Interviewer: How does the starting design, an antibody Fv, sit on its target, a DUF2241 domain-containing protein from saccharomyceta?

Target: MSSPSKGENSIPILLASMRPTVHPETFVFLTTTQPIENLPLQSLKPEMLFQEDEGLSIITAKDLAESNGFLDYTFPCKKISLSVHSSLEAVGLIAVISSKLASHGISTNVVSGYFHDHIFVPLGKEDAALQVLQDMMKTAESTIQKTTISTT

Starting design: VH: QVQLVQSGAEVKKPGSSVKVSCKASGYTFTDYYISWVRQAPGQGLEYLGIIDPKNGIANYNEKFKGRVTITADKSTSTAYMELSSLRSEDTAVYYCARGFFSDDGESIDMDVWGQGTMVTVSS VL: DVVMTQSPLSLPVTLGQPASISCRSSQSLVLRNGKTYLYWFQQRPGQSPRRLIYEASNLDSGVPDRFSGSGSGTDFTLKISRVEAEDVGVYYCMQRADQQRTFGQGTKLEIK

Computed backbone of the complex, before any changes:
């Protein structure tokens, strides 16, 4: 049995407490070769900026991309935030979530924020994704209860 | 029948501006983007920019940002491209082309082209 | 900026023989959605360009099946299985993976 590290590393505890929240906006992925200083960041309000060799990758709200002239975008999606405060050193949480969603035919794109993990799922699959996550929470709650009973 | 019909040839002096029109017919104008492309004599194709006629928002080739303005008039189903501060190297045939982008389907870009508008810039 | 490089720039072909035109991009044109944002156009003498191929390999409606497109990543090919007289013109590849549209220099196909 491995010792827990600083922050929460127990997969069942993380799963049981993740409390997923689906955001109302529709988001899209896009890329640009424009330098970051030329972007209208205050009106674009990107959720993610990531510099790749091919260009700057951006996740932003669909309507904000369009209103700022970013007409070439892909992957309309919904953001699901996980309330759990996982350690950045946590092993396996995203792997377990992504594998379970994939087994239900749901692709995921993950952004690990400073406070929370966020996943982006295809538009129209957010309800199914939420149900899968809620089922994982219930299973993890049962596992924790069994462990607690054993140690008392 | 889907058509893009452009305005006639123009001869301009350096430092002036030109405005080329592109009238669409045979489809719902606001459902498709309009792109602008030019071709200098004996040269290849060069992209200028694109507009969404539904909301009038345009994106431009960085090389022409500040000199090119693309607009659309929904009431006449017509897109316009204006190029300012003309130079002799702006002598070209200017084309409009339509496109539509779907993230879950076919990417229809530049499927129908206008006949071209010759713009000659001579001092 | 994405640079598109075509070869050859001049392609003399005997009628009925195959032709092959290469196009290389300076970066991958395949996005994570699986689509390849590469297009082929034909411009016959004195005419506007005409789209032949969209998304690297899809033949546009009304284009003869002797035309085909292939390739992925950065290397793409347009093939004509049997060149006909009406195929004379300049062929361009184009990319749109980066909010911009960049054309290759063109390949002039001539009957020798």
């Amino acid at each position: 049995m491995s010792s827990p590290s600083k922050g929460e590393n127990s997969i069942p505890i993380l799963l049981a407490s993740m409390r997923p929240t689906v955001h109302p906006e529709t988001f899209v992925f896009l890329t640009t070769t424009q330098p970051i200083e030329n972007l209208p960041l205050q009106s674009l309000k990107p959720e993610m900026l990531f510099q790749e060799d091919e260009g700057l990758s951006i996740i932003t709200a669909k309507d904000l991309a369009e209103s700022n002239g970013f007409l070439d975008y892909t992957f309309p999606c919904k953001k699901i935030s996980l309330s759990v405060h996982s350690s950045l050193e946590a092993v396996g949480l995203i792997a377990v979530i992504s594998s379970k969603l994939a087994s239900h035919g749901i692709s995921t794109n993950v952004v690990s924020g400073y406070f929370h993990d966020h996943i982006f799922v295809p538009l129209g699959k957010e309800d199914a994704a939420l149900q899968v996550l809620q089922d994982m929470m219930k299973t993890a709650e049962s596992t924790i209860q069994k462990t607690t009973i054993s140690t008392t | 029948q889907v058509q893009l019909v452009q305005s006639g040839a123009e001869v301009k002096k350096p430092g002036s501006s030109v405005k080329v029109s592109c009238k669409a017919s045979g489809y719902t104008f606001t459902d498709y983007y309009i792109s602008w492309v030019r071709q200098a004599p004996g040269q290849g194709l060069e992209y200028l920019g694109i507009i969404d006629p539904k909301n009038g928002i345009a994106n431009y080739n960085e090389k022409f940002k500040g000199r090119v303005t693309i607009t659309a008039d929904k009431s006449t189903s017509t897109a316009y491209m204006e190029l300012s501060s003309l130079r002799s190297e702006d002598t070209a045939v200017y084309y409009c082309a339509r496109g539509f982008f779907s993230d879950d389907g076919e990417s229809i870009d530049m499927d129908v082209w206008g006949q071209g508008t010759m713009v000659t810039v001579s001092s | 900026d994405v640079v598109m490089t075509q070869s050859p720039l001049s392609l003399p072909v005997t009628l009925g023989q195959p032709a092959s035109i290469s196009c290389r991009s300076s970066q991958s044109l395949v996005l994570r959605n699986g689509k390849t944002y590469l297009y082929w156009f034909q411009q016959r003498p004195g005419q506007s360009p005409r789209r032949l191929i969209y998304e690297a390999s899809n033949l546009d409606s009304g284009v003869p099946d002797r035309f085909s497109g292939s390739g992925s990543g950065t290397d793409f090919t347009l093939k004509i299985s049997r060149v006909e007289a009406e195929d004379v013109g300049v062929y361009y590849c184009m990319q749109r993976a980066d909010q911009q549209r960049t054309f290759g220099q063109g390949t002039k196909l001539e009957i020798k």

Designer: Every structure and outcome here is computed, and none is measured. HC and LC mark the binder's heavy and light chains, and each chain is numbered sequentially. LC Arg96 and LC Arg101 form salt bridges with target Asp72, while LC Gln99 hydrogen-bonds to the backbone of target Thr31 and Asp72. LC Arg32 bonds to target Asn109, and HC Asn59 to the backbone of target Gly69.

Interviewer: What does LC Tyr37Phe do?

Designer: It ranks about level with the start and is not kept. The tyrosine only grazes target Thr74, and without its hydroxyl the ring makes no lasting contact, so there seems little to lose.

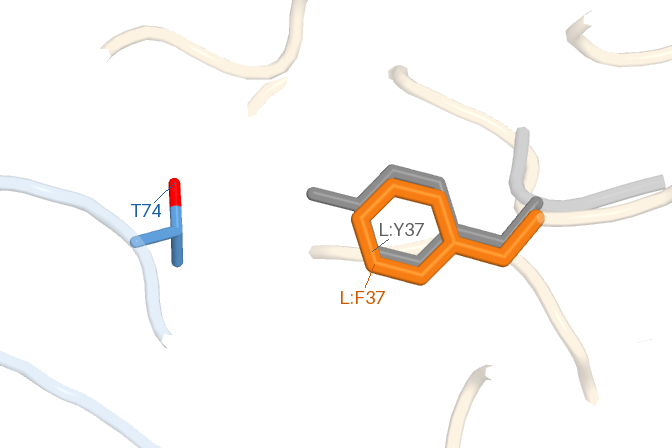
LC Tyr37Phe beside target Thr74, with the old side chain gray, the new one orange and the target blue. Here and below, any dashes link polar atoms that lie close in one sampled model; only those that persist from model to model count as bonds in the text.

Interviewer: And LC Leu29Arg?

Designer: It scores above the start and becomes the best design so far. Leucine makes no steady contact, whereas arginine just reaches target Glu54, perhaps adding charge attraction. Elsewhere, HC Phe101 settles against target Asp72 and Tyr73, while LC Gln99 leaves target Thr32.

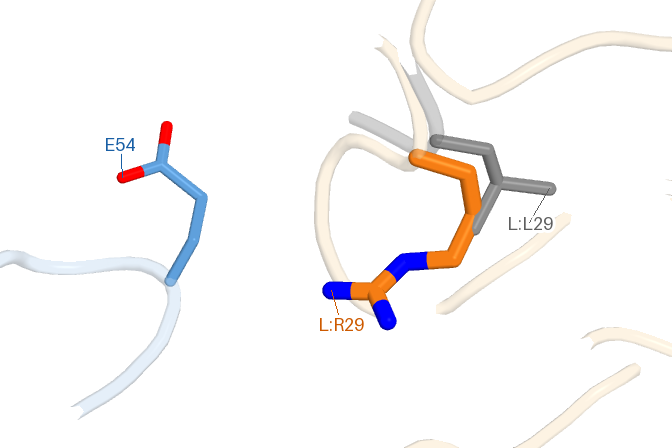
LC Leu29Arg with target Glu54.

Interviewer: What about HC Tyr33Leu, HC Phe101Leu and LC Asp98Glu?

Designer: Predicted binding is about unchanged, so none is kept. HC Leu33 still meets target Leu71, and LC Glu98 target Thr33. HC Leu101 keeps target Tyr73 but loses Asp72, and HC Asp103 leaves target Pro76. The leucines apparently preserve enough of the rings' packing.

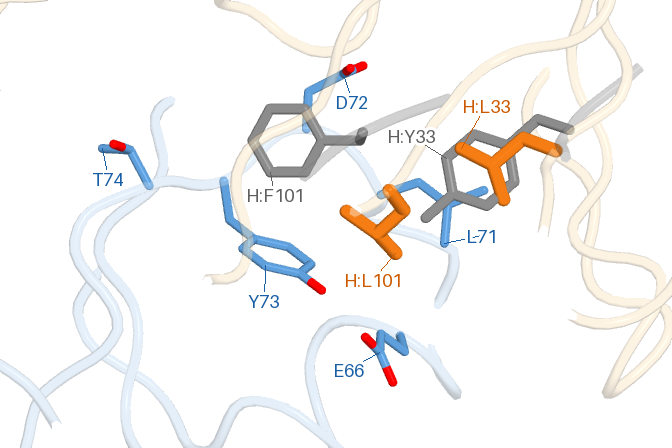
HC Phe101Leu and HC Tyr33Leu with target Leu71, Asp72 and Tyr73.

Interviewer: How do HC Asp103Ser, LC Arg32Asn, LC Asp98Gly and LC Arg101Tyr fare?

Designer: That design ranks far lower and is dropped. It cannot be placed reliably on the target. It removes residues forming salt bridges, HC Asp103 with target Lys62 and LC Arg101 with target Asp72, plus the arginine bonded to target Asn109. Any of these could matter.

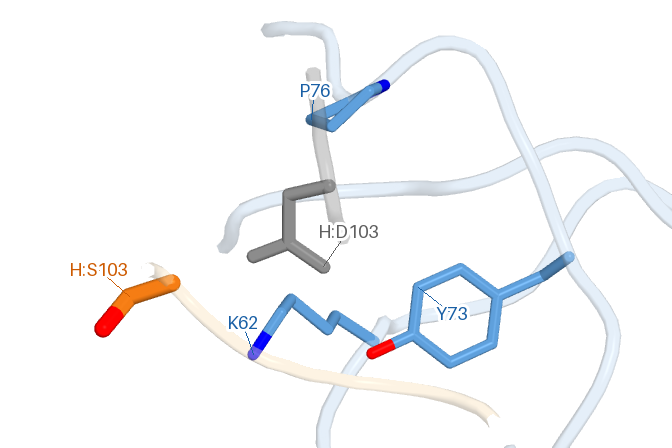
HC Asp103Ser, laid onto the earlier pose, with target Lys62, Tyr73 and Pro76.

Interviewer: And LC Ala97Val?

Designer: It scores about the same, so alanine stays. Either side chain merely brushes target Thr31, so the extra bulk finds no new packing. HC Phe101 also slips off target Asp72.

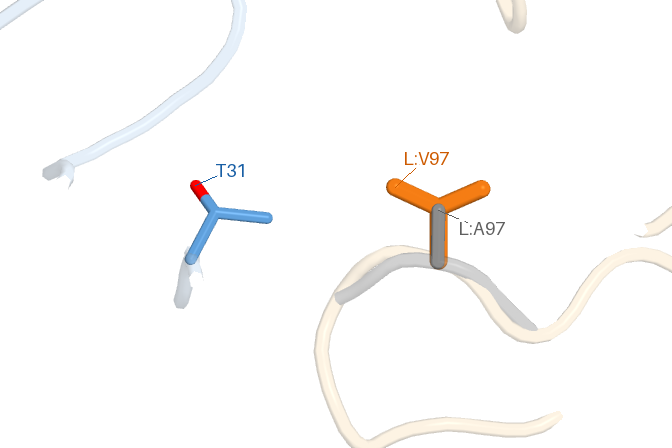
LC Ala97Val with target Thr31.

Interviewer: What follows from HC Asn55Leu, HC Asp103Glu and LC Asp98Phe?

Designer: This is a much poorer predicted binder and is set aside. With no dependable pose, the cause is unclear. Longer glutamate might disturb the bridge to target Lys62, or phenylalanine might suit the polar surface at target Thr33 badly.

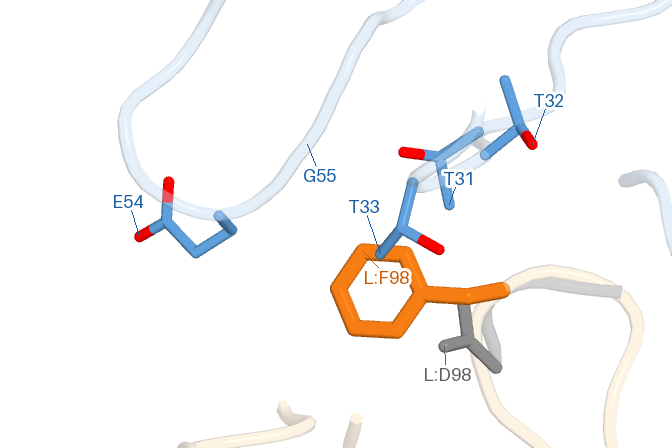
LC Asp98Phe with target Thr31, Thr32, Thr33 and Glu54.

Interviewer: What about HC Ile57Gln, LC Arg96Tyr and LC Asp98Tyr?

Designer: They score far below the best design so far and are discarded. No trustworthy pose emerges. The original residues contact target Ser67, Asp72 and Thr33 respectively. Losing a positive charge by target Asp72 while adding two bulky rings could be responsible.

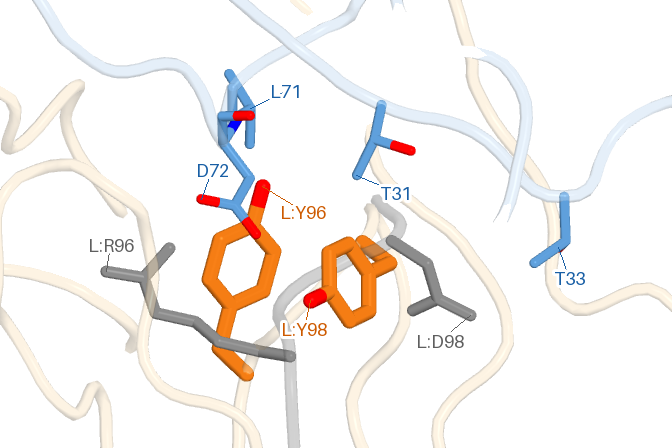
LC Asp98Tyr and LC Arg96Tyr with target Thr31, Thr33, Leu71 and Asp72.

Interviewer: And HC Tyr33Lys, LC Leu31Phe and LC Asp98His?

Designer: This design ranks higher, and all three carry forward. Where aspartate rests only on target Thr33, LC His98 lies along target Thr31, Thr32 and Thr33 and hydrogen-bonds to the backbone of target Glu54. A compact polar ring plausibly suits that patch, though its effect is not isolated. HC Lys33 keeps target Leu71, now joined by HC Asp52, while LC Phe31 makes no steady contact.

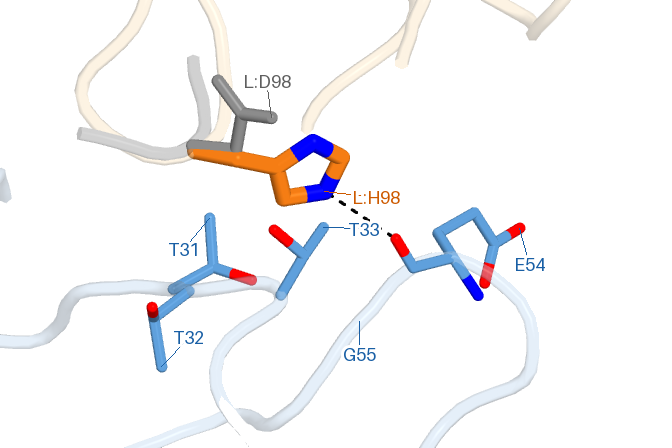
LC Asp98His with target Thr31, Thr32, Thr33 and Glu54.

Interviewer: What happens with HC Asp52Tyr, HC Gly99Leu, LC Tyr37Phe and LC Arg96Lys?

Designer: Together they are predicted to strengthen binding, giving a new best design so far. HC Tyr52 spans target Glu66 and Leu71, HC Ile50 joins it on Leu71, and HC Lys33 bonds to target Tyr73. LC Phe37 and LC Phe31 now press against target Thr74, which loses its hydrogen bond from LC Asn33. LC Lys96 touches target Asp72 without the salt bridge, and HC Leu99 has no lasting contact. Broader packing may outweigh the lost polar bonds.

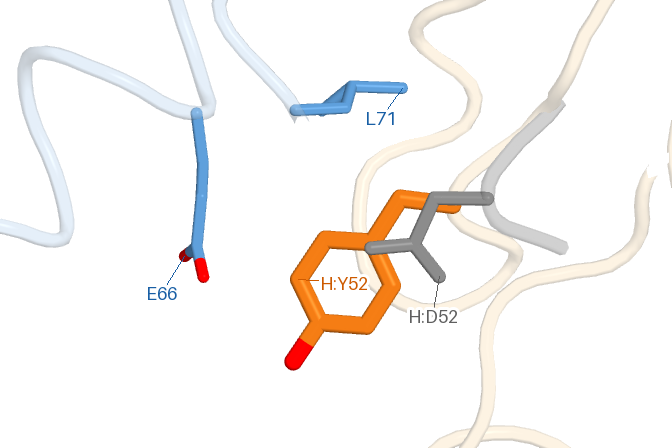
HC Asp52Tyr with target Glu66 and Leu71.

Interviewer: And HC Phe100Ser?

Designer: The ranking hardly moves, and phenylalanine stays. Neither residue engages the target steadily, which may explain the tolerance. HC Glu106 picks up target Pro76 without evident benefit.

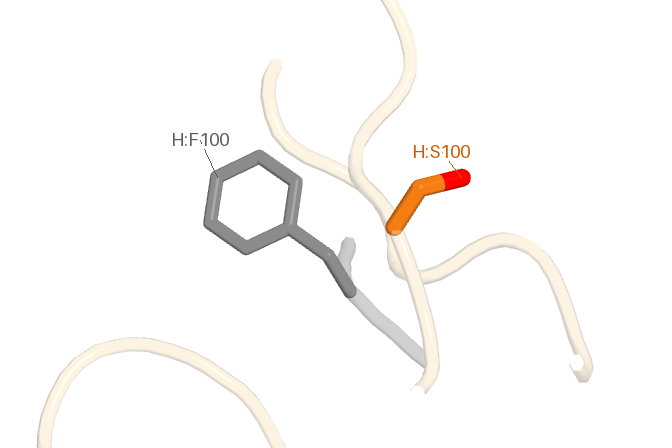
HC Phe100Ser, with no target residue close enough to draw.

Interviewer: How about HC Tyr52Arg, HC Gly105Ser and LC Phe37Val?

Designer: That design is less likely to bind, by the model, and is not kept. HC Arg52 gains a salt bridge with target Glu66 but leaves Leu71, and HC Lys33 loses target Leu71 and Tyr73. Neither LC Val37 nor LC Phe31 holds target Thr74, and HC Ser105 only skims target Pro76. New charge pairing apparently cannot replace that packing.

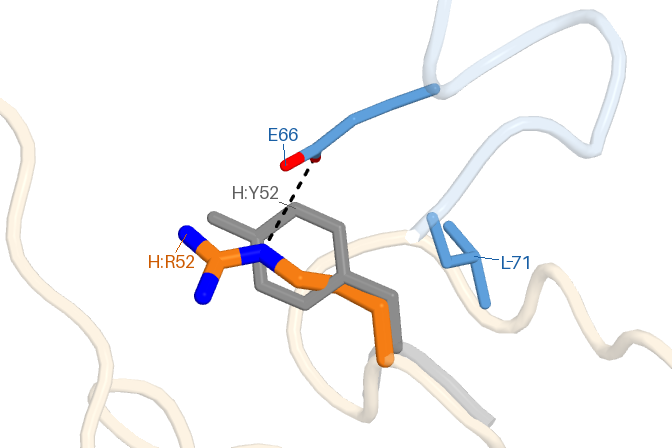
HC Tyr52Arg with target Glu66 and Leu71.

Interviewer: What if HC Lys33Tyr, HC Tyr52Asp and LC Lys96Arg restore those starting residues?

Designer: The result scores below the best design so far, which stands. The salt bridge to target Asp72 returns, but the bond to target Tyr73 and the ring's contact with target Glu66 go, and HC Ile50 leaves target Leu71. Those HC contacts seem collectively worth more than the bridge.

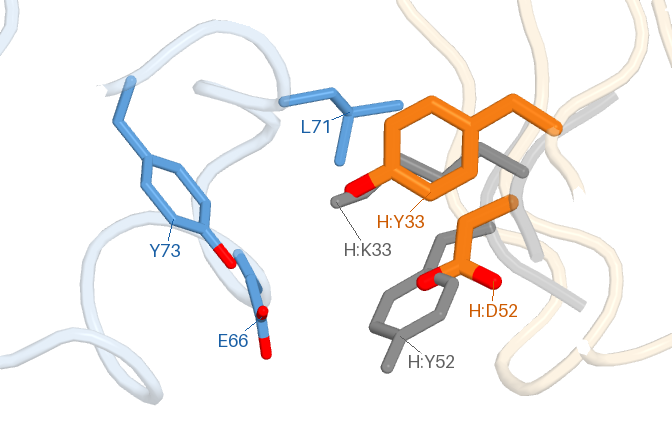
HC Lys33Tyr and HC Tyr52Asp with target Glu66, Leu71 and Tyr73.

Interviewer: And HC Phe101Leu alone?

Designer: It ranks about equal and is not adopted. Leucine gives up the ring's contacts with target Asp72 and Tyr73, suggesting they contribute little.

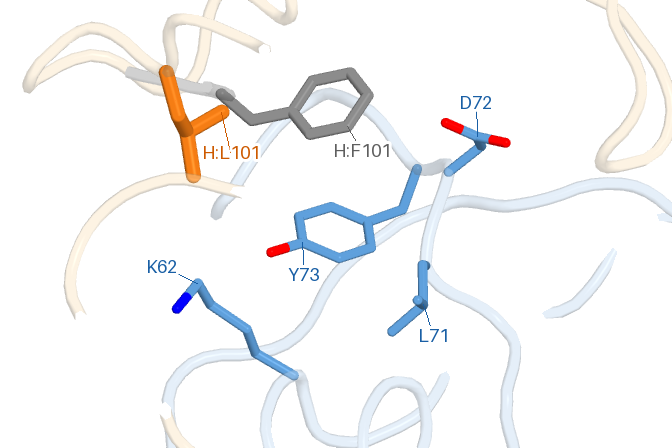
HC Phe101Leu with target Lys62, Leu71, Asp72 and Tyr73.

Interviewer: What do LC Phe31Gly, LC Arg32Tyr and LC His98Gln do?

Designer: They are predicted to weaken binding greatly and are rejected. The pose becomes uncertain. Glycine removes the ring lying against target Phe29, Thr74 and Phe75, while the others replace the partners of target Asn109 and of the target's threonine patch. Their separate costs are unknown.

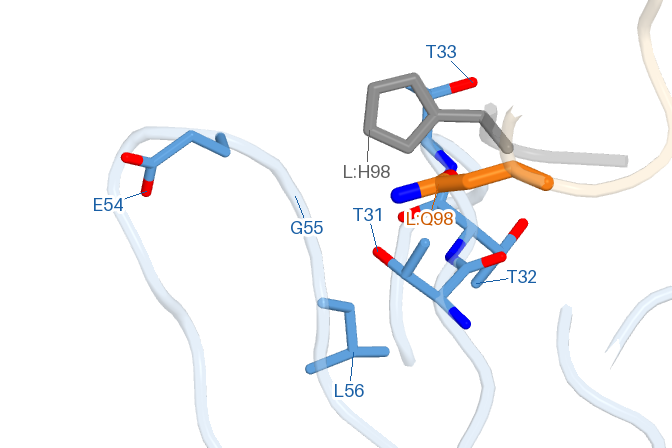
LC His98Gln, laid onto the earlier pose, with target Thr31, Thr32, Thr33 and Glu54.

Interviewer: What about HC Ile50Ala, HC Ile51Asp and HC Asn55Phe?

Designer: This design ranks much lower and is dropped. The binder shifts, HC Ala50 scarcely reaches target Leu71, and HC Lys33 loses target Tyr73. HC Phe55 trades a backbone hydrogen bond with target Glu66 for packing on Glu66 and Ser67. HC Asp51 may also unsettle the loop by putting charge in a hydrophobic position.

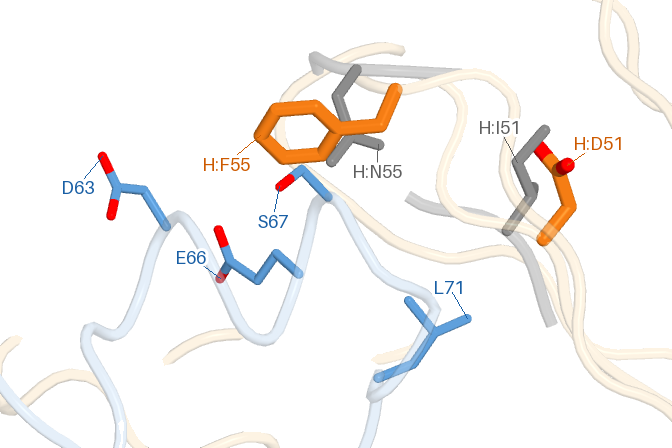
HC Asn55Phe and HC Ile51Asp with target Glu66, Ser67 and Leu71.

Interviewer: And HC Asn59Asp, LC Lys35Leu and LC Arg101Tyr?

Designer: They make a far poorer predicted binder, and none is kept. There is no reliable pose to inspect. Aspartate cannot donate asparagine's hydrogen bond to the backbone of target Gly69, and tyrosine cannot form a salt bridge with target Asp72. Both are likelier causes than losing LC Lys35, which has no steady contact.

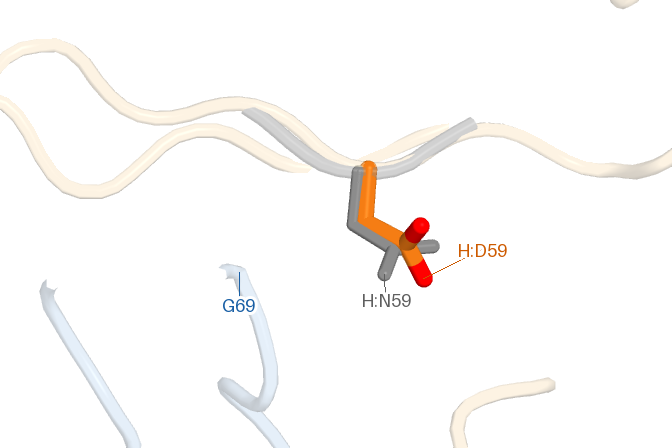
HC Asn59Asp with target Gly69.

Interviewer: Which design is best overall?

Designer: The one with HC Tyr33Lys, Asp52Tyr and Gly99Leu, and LC Leu29Arg, Leu31Phe, Tyr37Phe, Arg96Lys and Asp98His. It ranks far higher than the start, and its interface is predicted with moderate confidence.

Final design: VH: QVQLVQSGAEVKKPGSSVKVSCKASGYTFTDYKISWVRQAPGQGLEYLGIIYPKNGIANYNEKFKGRVTITADKSTSTAYMELSSLRSEDTAVYYCARLFFSDDGESIDMDVWGQGTMVTVSS VL: DVVMTQSPLSLPVTLGQPASISCRSSQSRVFRNGKTFLYWFQQRPGQSPRRLIYEASNLDSGVPDRFSGSGSGTDFTLKISRVEAEDVGVYYCMQKAHQQRTFGQGTKLEIK

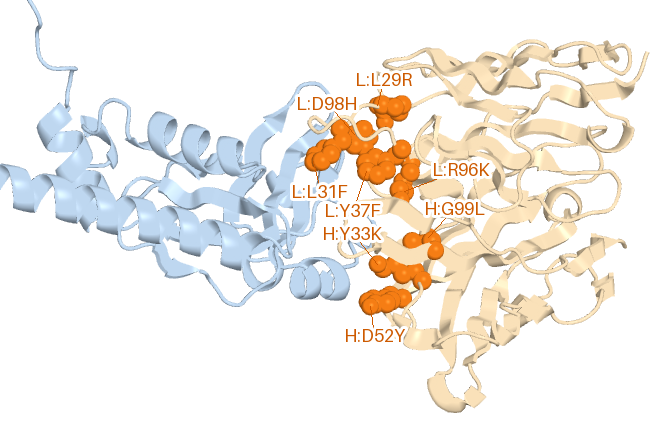
The final complex, with the target pale blue, the binder pale orange and the substituted side chains as orange spheres.

Interviewer: So what does this target want from a binder?

Designer: The predictions favor packing around the target loop from Leu71 to Phe75: hydrophobic HC Ile50 and aromatic HC Tyr52 on Leu71, HC Lys33 bonding to Tyr73, and rings at LC 31 and LC 37 on Thr74. They also favor histidine at LC 98 along the target's threonines, and arginine at LC 29, the only gain traced to a single substitution.

Higher-ranking designs keep LC Arg101 paired with target Asp72, along with hydrogen bonds from LC Arg32, LC Gln99 and HC Asn59. HC 100 and HC 101 tolerate smaller residues. The predictions argue against shrinking the side chains on target Leu71 and Thr74, removing the charge at LC 101, or placing phenylalanine or tyrosine at LC 98, though each warning rests on combined substitutions.